Side-chain changes in a minibinder against a Vibrionales AraC/XylS-type protein

The target was an HTH araC/xylS-type domain-containing protein from Vibrionales.

Target sequence: MKIVTPLLSDKESDFNSVIINKISHYFSIANFKQDISIISNLDVRLVFFILNTPDKIQLLTMALSICENLNKRIVIICSDPLPNIVRNHKNIFFIIETNSNHLTSQFEELKAKTRHMFESHFDIDRDTNNNNQLPVKAFTSEVVNFVMDNINKEIRETEIAEKCHCSTTYFSKKFHLHFGVSFRDFVCDKRILLAKKLIEADTESKIAVIAYQCGYKDVSYFSRIFKKRTGVTPASYRRACTDNGKQRT

Starting binder: SDKEVKILDKLFKMAAKEAEKSPELKTFFEEDIVKQYVKMKKAGPKSSKELMKKLTKLLAFFFIYASLW

Predicted starting complex, target first:
Amino acid sequence: MKIVTPLLSDKESDFNSVIINKISHYFSIANFKQDISIISNLDVRLVFFILNTPDKIQLLTMALSICENLNKRIVIICSDPLPNIVRNHKNIFFIIETNSNHLTSQFEELKAKTRHMFESHFDIDRDTNNNNQLPVKAFTSEVVNFVMDNINKEIRETEIAEKCHCSTTYFSKKFHLHFGVSFRDFVCDKRILLAKKLIEADTESKIAVIAYQCGYKDVSYFSRIFKKRTGVTPASYRRACTDNGKQRT
Amino acid sequence: SDKEVKILDKLFKMAAKEAEKSPELKTFFEEDIVKQYVKMKKAGPKSSKELMKKLTKLLAFFFIYASLW
Repeated sequence: MKIVTPLLSDKESDFNSVIINKISHYFSIANFKQDISIISNLDVRLVFFILNTPDKIQLLTMALSICENLNKRIVIICSDPLPNIVRNHKNIFFIIETNSNHLTSQFEELKAKTRHMFESHFDIDRDTNNNNQLPVKAFTSEVVNFVMDNINKEIRETEIAEKCHCSTTYFSKKFHLHFGVSFRDFVCDKRILLAKKLIEADTESKIAVIAYQCGYKDVSYFSRIFKKRTGVTPASYRRACTDNGKQRT
Repeated sequence: SDKEVKILDKLFKMAAKEAEKSPELKTFFEEDIVKQYVKMKKAGPKSSKELMKKLTKLLAFFFIYASLW
């Protein structure tokens, strides 16, 4: 799984879909459009900025000021050379020139230089709304990765809090703020989602096997939680999936 | 085993359908899941148990990640 990085732009629309698709090939991004306030989020360390209009650098200049004051880095994506006034700014980590014949190698170099940032489980926190792309905060990506790596095992909130280098209390409050539910309820909901997919795909294995694959050691407990969350037992759910495949009269 | 392959084939088809929801999901599906699925198919029964476990984990990953879109 990938850490999500904010993408900013000097324009409101996504008319640069070709370059956004290219960036998405190498990096997980969330589009914040012109909302440079995301840079001030405690967990943001790196942002992308697409400069569409090179002689209108006011928003970029403001973003650079925020990065400097907060010791954060920015990757600039532009078609034309940056104006001299900003080109050598110390908080510019990397510049991608989209008119270059070497565009792929620039992205590969950037990916190599940032690999340690995206392989750490360090939290990056961002607010986003009304974006057709996943409004995924870096915190969200790190939590999803941890849950998925451990979905078939016991998952303790203390373990992910330690991985994030923070107290369990701090993690719990931050998680609830970002996801709208407790960490425990999130894990439960995702295990039940996974169980539904496995029952749909596997019509023959015992329900106890599916429960084990979803991190439940006790099939009776699994069945109770499944019924609580879905309204039906796992066996009834499977029966309904099989009946739909056979088309009822 | 043949039963495990049938289950993974169905999960793969379900994931392909889900990937149509967005370009980001389609990229993840194509770059991670398709590649691992092809590796499993090429390996045949002899060495495929580890590949099947890896693919199962990636498919579970995909469904949960897609639920957040």

All structures and outcomes here came from computational prediction, and none was confirmed by experiment.

1. The first mutant carried S67→A, at a serine in the binder's third helix that hydrogen-bonded to target K190. Computed binding went down sharply, and the start remained the running best. The mutant could not be placed reliably on the target. Alanine lacks only serine's hydroxyl, so that hydrogen bond was probably an important anchor.

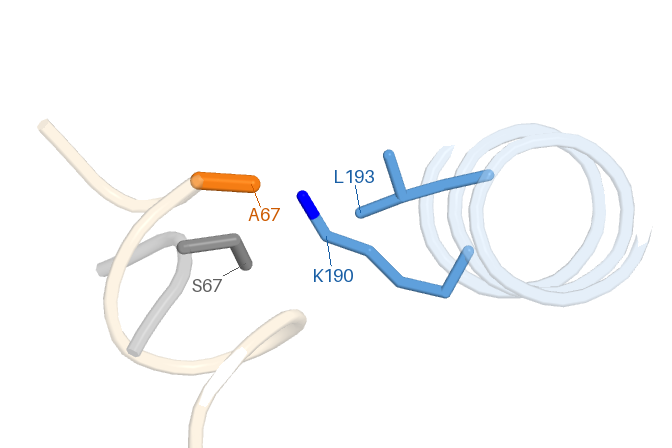
S67→A beside target K190 and L193, with the old side chain in gray, the new one in orange and target residues in blue. In every panel, a dashed line is a polar contact in that particular model; the discussion ignores those that don't recur across predictions.

2. L68→D replaced the neighboring leucine, which rested against target F186. The change was predicted to be deleterious and was dropped. No dependable binding geometry emerged, plausibly because a charged carboxylate is costly to bury against an aromatic ring.

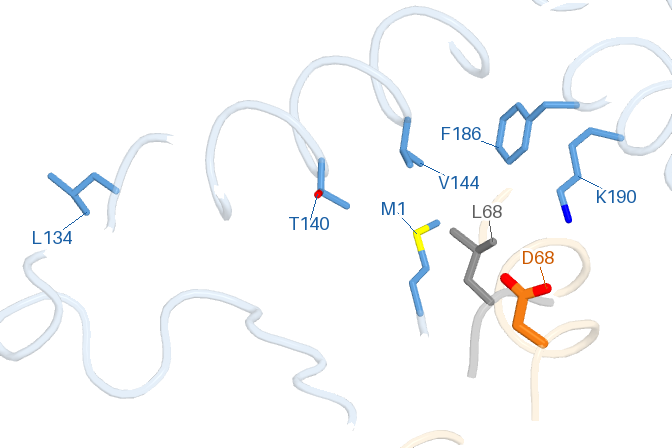
L68→D among target residues including V144, F186 and K190.

3. F61→K + W69→Q altered a third-helix phenylalanine that lay against target N145 and M148, along with the terminal tryptophan, which had no lasting target contact. This mutant was superior by the score and became the running best. K61 kept both neighbors and added a hydrogen bond to N145, while Q69 found no steady partner. The binder also shifted, drawing its A60 away from target L194. Lysine may have suited the site by pairing a nonpolar stem with a polar tip, but neither change was tested alone.

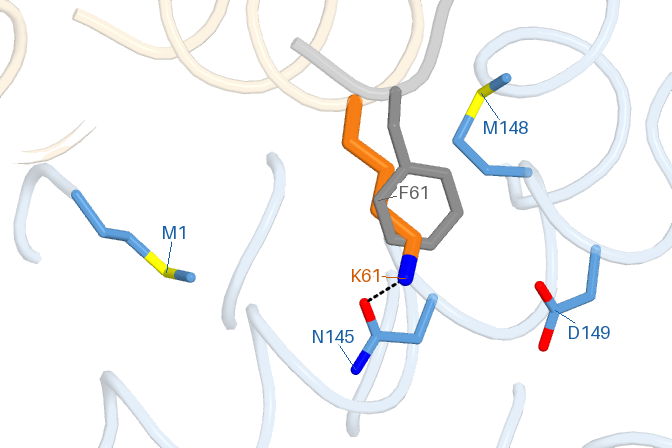
F61→K near target N145, M148 and D149.

4. T56→K changed a third-helix threonine that made no consistent contact with the target. Computed binding went up, and the change was carried forward. K56 only grazed target L198 and Q213, while binder A60 regained its contact with target L194. Better seating of the helix may have contributed, since the lysine's own contacts explained little.

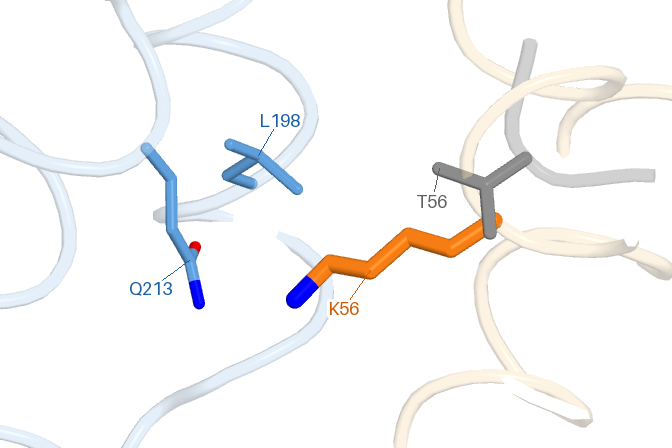
T56→K with target L198 and Q213.

5. K56→H exchanged that lysine, with its faint contacts to target L198 and Q213, for histidine. The mutant was inferior by the score, so K56 stayed. Histidine brushed the same residues, and binder S67 gained a contact with target L193. These contacts did not account for the decline.

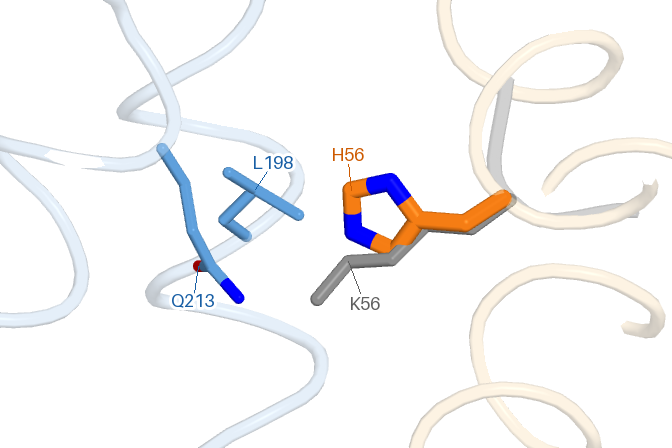
K56→H with target L198 and Q213.

6. I64→V shortened a third-helix side chain that sat against target M148, I151 and K190. The change was predicted to be neutral and was not adopted. V64 kept M148 and K190 but no longer reached I151. Elsewhere, binder Y65 met target V144, and binder L68 left target F186. A smaller branched, nonpolar residue apparently preserved enough of the packing.

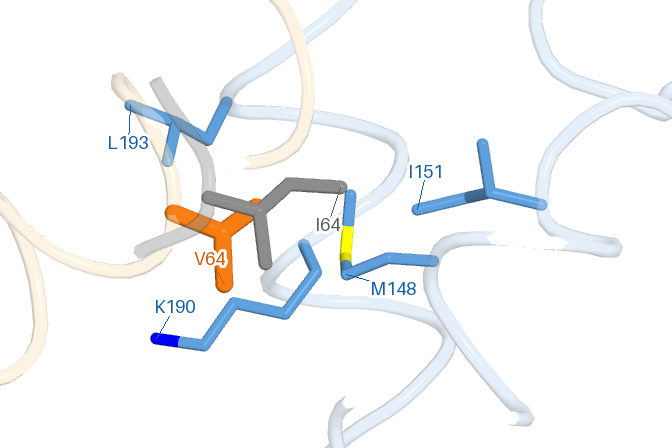
I64→V among target M148, I151, K190 and L193.

7. M14→H replaced a first-helix methionine lying along target K197 and E200. Computed binding fell steeply, and methionine was retained. H14 still touched E200 but lost K197. A flexible, nonpolar chain probably fitted the hydrocarbon stem of that lysine better than a polar ring could.

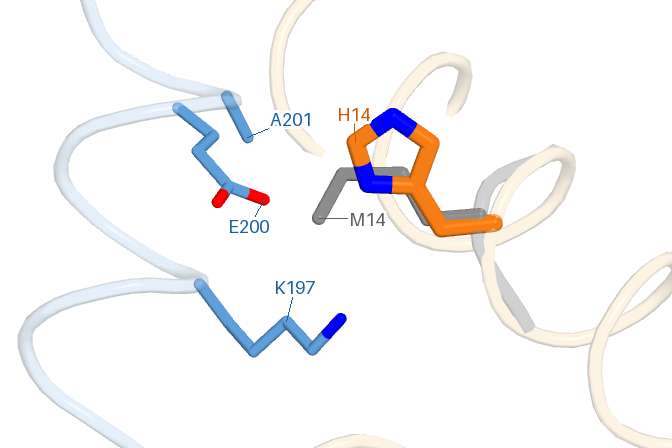
M14→H beside target K197, E200 and A201.

8. F63→G + L68→V removed a third-helix ring that leaned on target K197 and trimmed the leucine that by then touched target V144 and F186. The pair was predicted to be very harmful and was discarded. The model found no convincing placement for it. Glycine both removes packing surface and tends to destabilize helices, although the valine may have shared the blame.

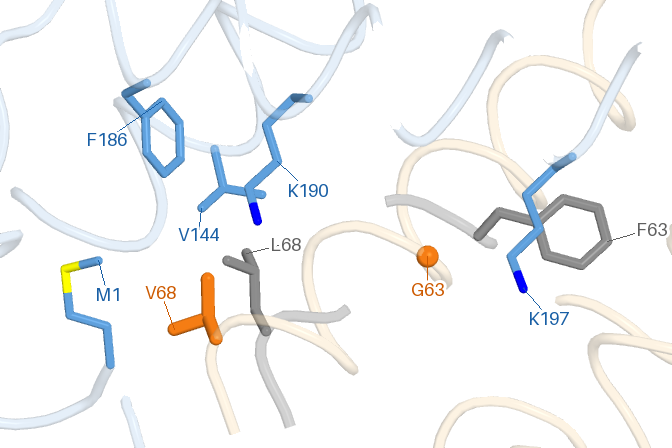
F63→G + L68→V with target residues including V144, F186 and K197.

9. K56→F + S67→Y put aromatic rings in place of the lysine that skimmed target L198 and Q213 and the serine bonded to target K190. The mutant was far inferior by the score and was set aside. Its position on the target was uncertain. Tyrosine may have been too bulky to reproduce serine's hydrogen bond, but its effect could not be separated from that of F56.

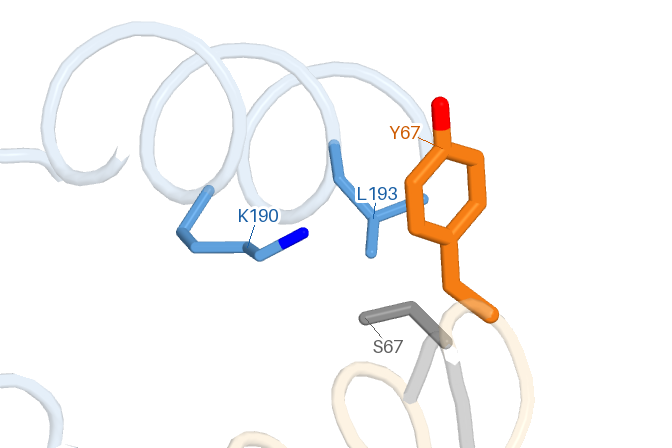
S67→Y beside target K190 and L193.

10. S67→Y + L68→E combined the same tyrosine with a glutamate, replacing the serine bonded to target K190 and the leucine against target V144 and F186. Computed binding dropped greatly, leaving the running best as it was. No trustworthy complex was predicted. Crowding at position 67 and a charge facing a nonpolar patch were both plausible causes, the latter echoing L68→D.

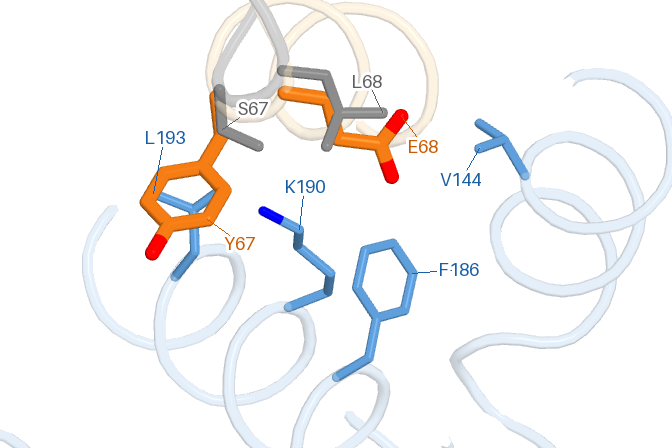
S67→Y + L68→E, overlaid on the running best's pose, with target V144, F186, K190 and L193.

11. A60→M lengthened a third-helix alanine that touched target L194. The change was predicted to be highly beneficial and joined the running best. M60 spanned target M148, L194 and L198, and the binder shifted. Its F28 met target L134, its K57 gained packing with target M148 and a salt bridge to target D149, and its L68 left target F186. Methionine likely filled a hydrophobic hollow that alanine had left mostly empty.

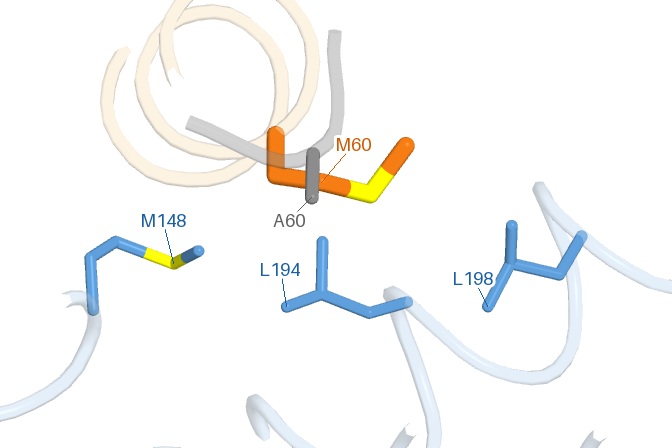
A60→M among target M148, L194 and L198.

12. M60→I substituted isoleucine for the methionine contacting target M148, L194 and L198. Computed binding went down by a wide margin, so M60 was kept. I60 reached only L194, and the binder moved. Its L68 gained target V144, but F28 lost target L134, K57 lost target M148, and K61 lost its hydrogen bond to target N145. Taken with alanine, this suggested that the site needed length and flexibility as well as nonpolar character.

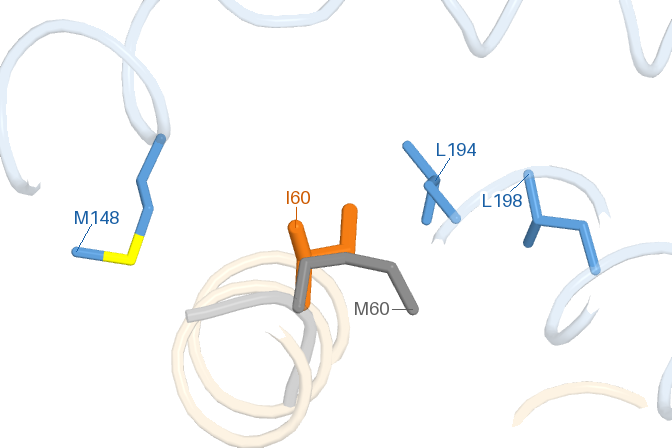
M60→I among target M148, L194 and L198.

13. L11→P changed a first-helix leucine nestled against target K197 and A201. It was predicted to be strongly deleterious and went no further. The binder had no well-defined placement. Proline lacks the backbone amide hydrogen that a helix uses, so it probably distorted the helix as well as removing leucine's packing.

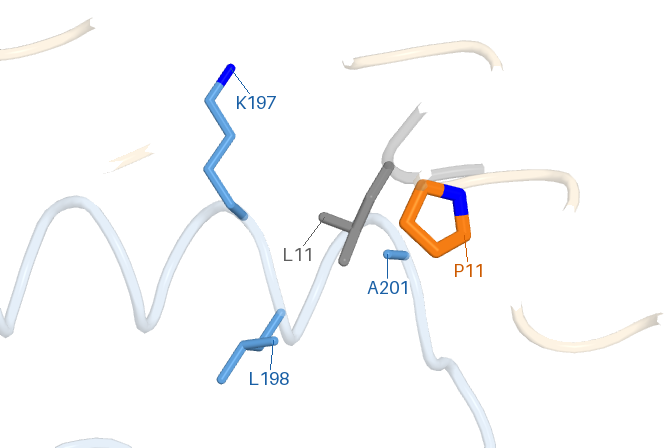
L11→P near target K197, L198 and A201.

14. Y65→A cut back a third-helix tyrosine that covered target L134, V136 and V144. The mutant was inferior by the score, and tyrosine stayed. A65 held no lasting contact, while binder K57 and L68 parted from target M148 and F179, respectively. The broad ring seemed to help seat this end of the helix on a nonpolar surface.

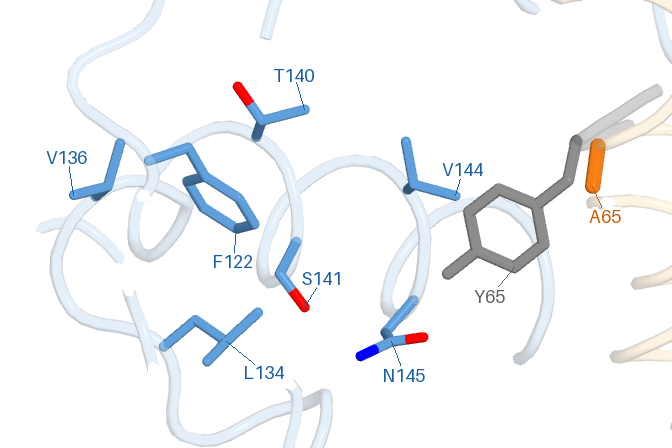
Y65→A with target residues including L134, V136 and V144.

15. I64→K + L68→I altered the isoleucine surrounded by target V144, M148, K190 and L194, and the leucine that touched target F179 and shared a backbone hydrogen bond with target M1. The pair was predicted to be severely harmful and was rejected. No reliable arrangement of the two proteins appeared. Burying a positive charge near K190 was a likely cause, given that valine had been tolerated at position 64, though I68 may also have contributed.

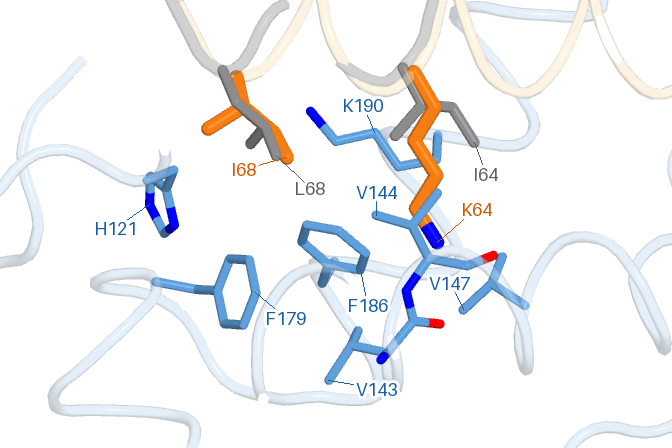
I64→K + L68→I, overlaid on the running best's pose, with target residues including V144, F179 and K190.

16. D32→G + K61→Q replaced a second-helix aspartate touching target N132 and the lysine that hydrogen-bonded to target N145 and lay against target M148. Computed binding held roughly level, and neither change was kept. G32 barely reached N132, whereas Q61 preserved the lysine's interactions and added target V144. Binder I7 gained target A201, and binder K57 lost target M148. Hydrogen bonding may therefore have mattered more than charge at position 61, unless the two changes offset each other.

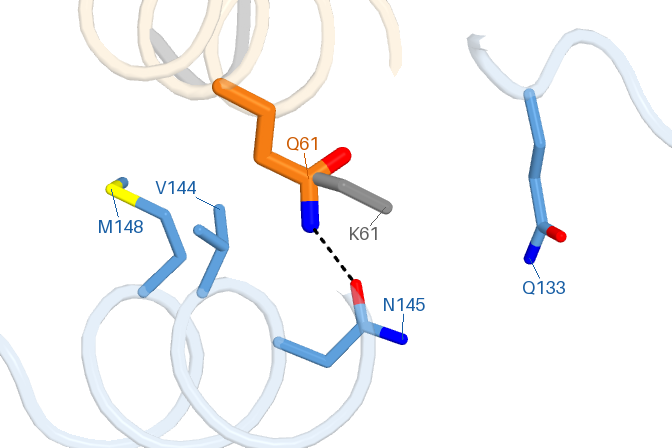
K61→Q with target Q133, V144, N145 and M148.

17. E24→D + E31→D shortened two second-helix glutamates, the first resting on target P135 and the second just grazing target N132. The pair was predicted to be harmless but offered no gain, so the running best stood. D24 touched target F122 instead, and D31 had no persistent partner. With charge preserved, side-chain length appeared to matter little here.

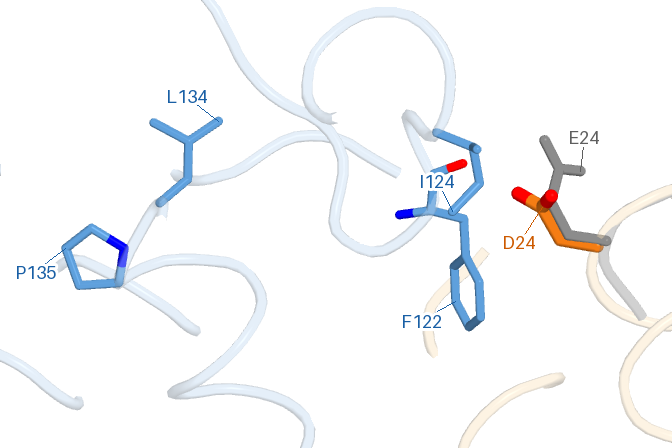
E24→D near target F122, I124, L134 and P135.

The best design overall was mutant 11, which carried T56→K + A60→M + F61→K + W69→Q and was far superior to the start by the score.

Final binder: SDKEVKILDKLFKMAAKEAEKSPELKTFFEEDIVKQYVKMKKAGPKSSKELMKKLKKLLMKFFIYASLQ

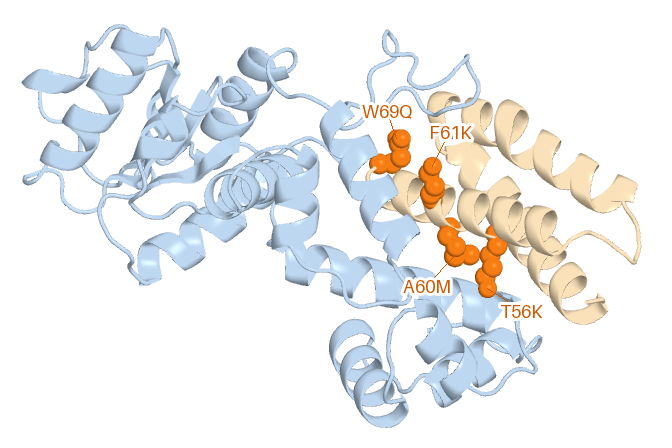
The final complex, with the target in pale blue, the binder in pale orange and side chains that differ from the start as orange spheres.

The predictions favored a binder whose third helix covered the target's nonpolar surface around V144, M148, L194 and L198. On the binder, this meant a long, flexible methionine at 60, isoleucine or valine at 64, and tyrosine at 65. Leucine at 68 also appeared useful, as did phenylalanine at 63, although the latter was changed only in a pair.

Around that core, the favored polar residues were serine at 67 for target K190 and, less certainly, lysine or glutamine at 61 for target N145. Lysine was preferred at 56 for unclear reasons, and binder K57 formed a salt bridge with target D149 but was never varied. On the first helix, the predictions favored nonpolar L11 and M14 against target K197.

They disfavored short or branched residues at 60, alanine at 65 or 67, histidine at 14 or 56, proline at 11 and an acidic residue at 68. On the evidence of paired changes only, they also argued against glycine at 63, lysine at 64 and tyrosine at 67.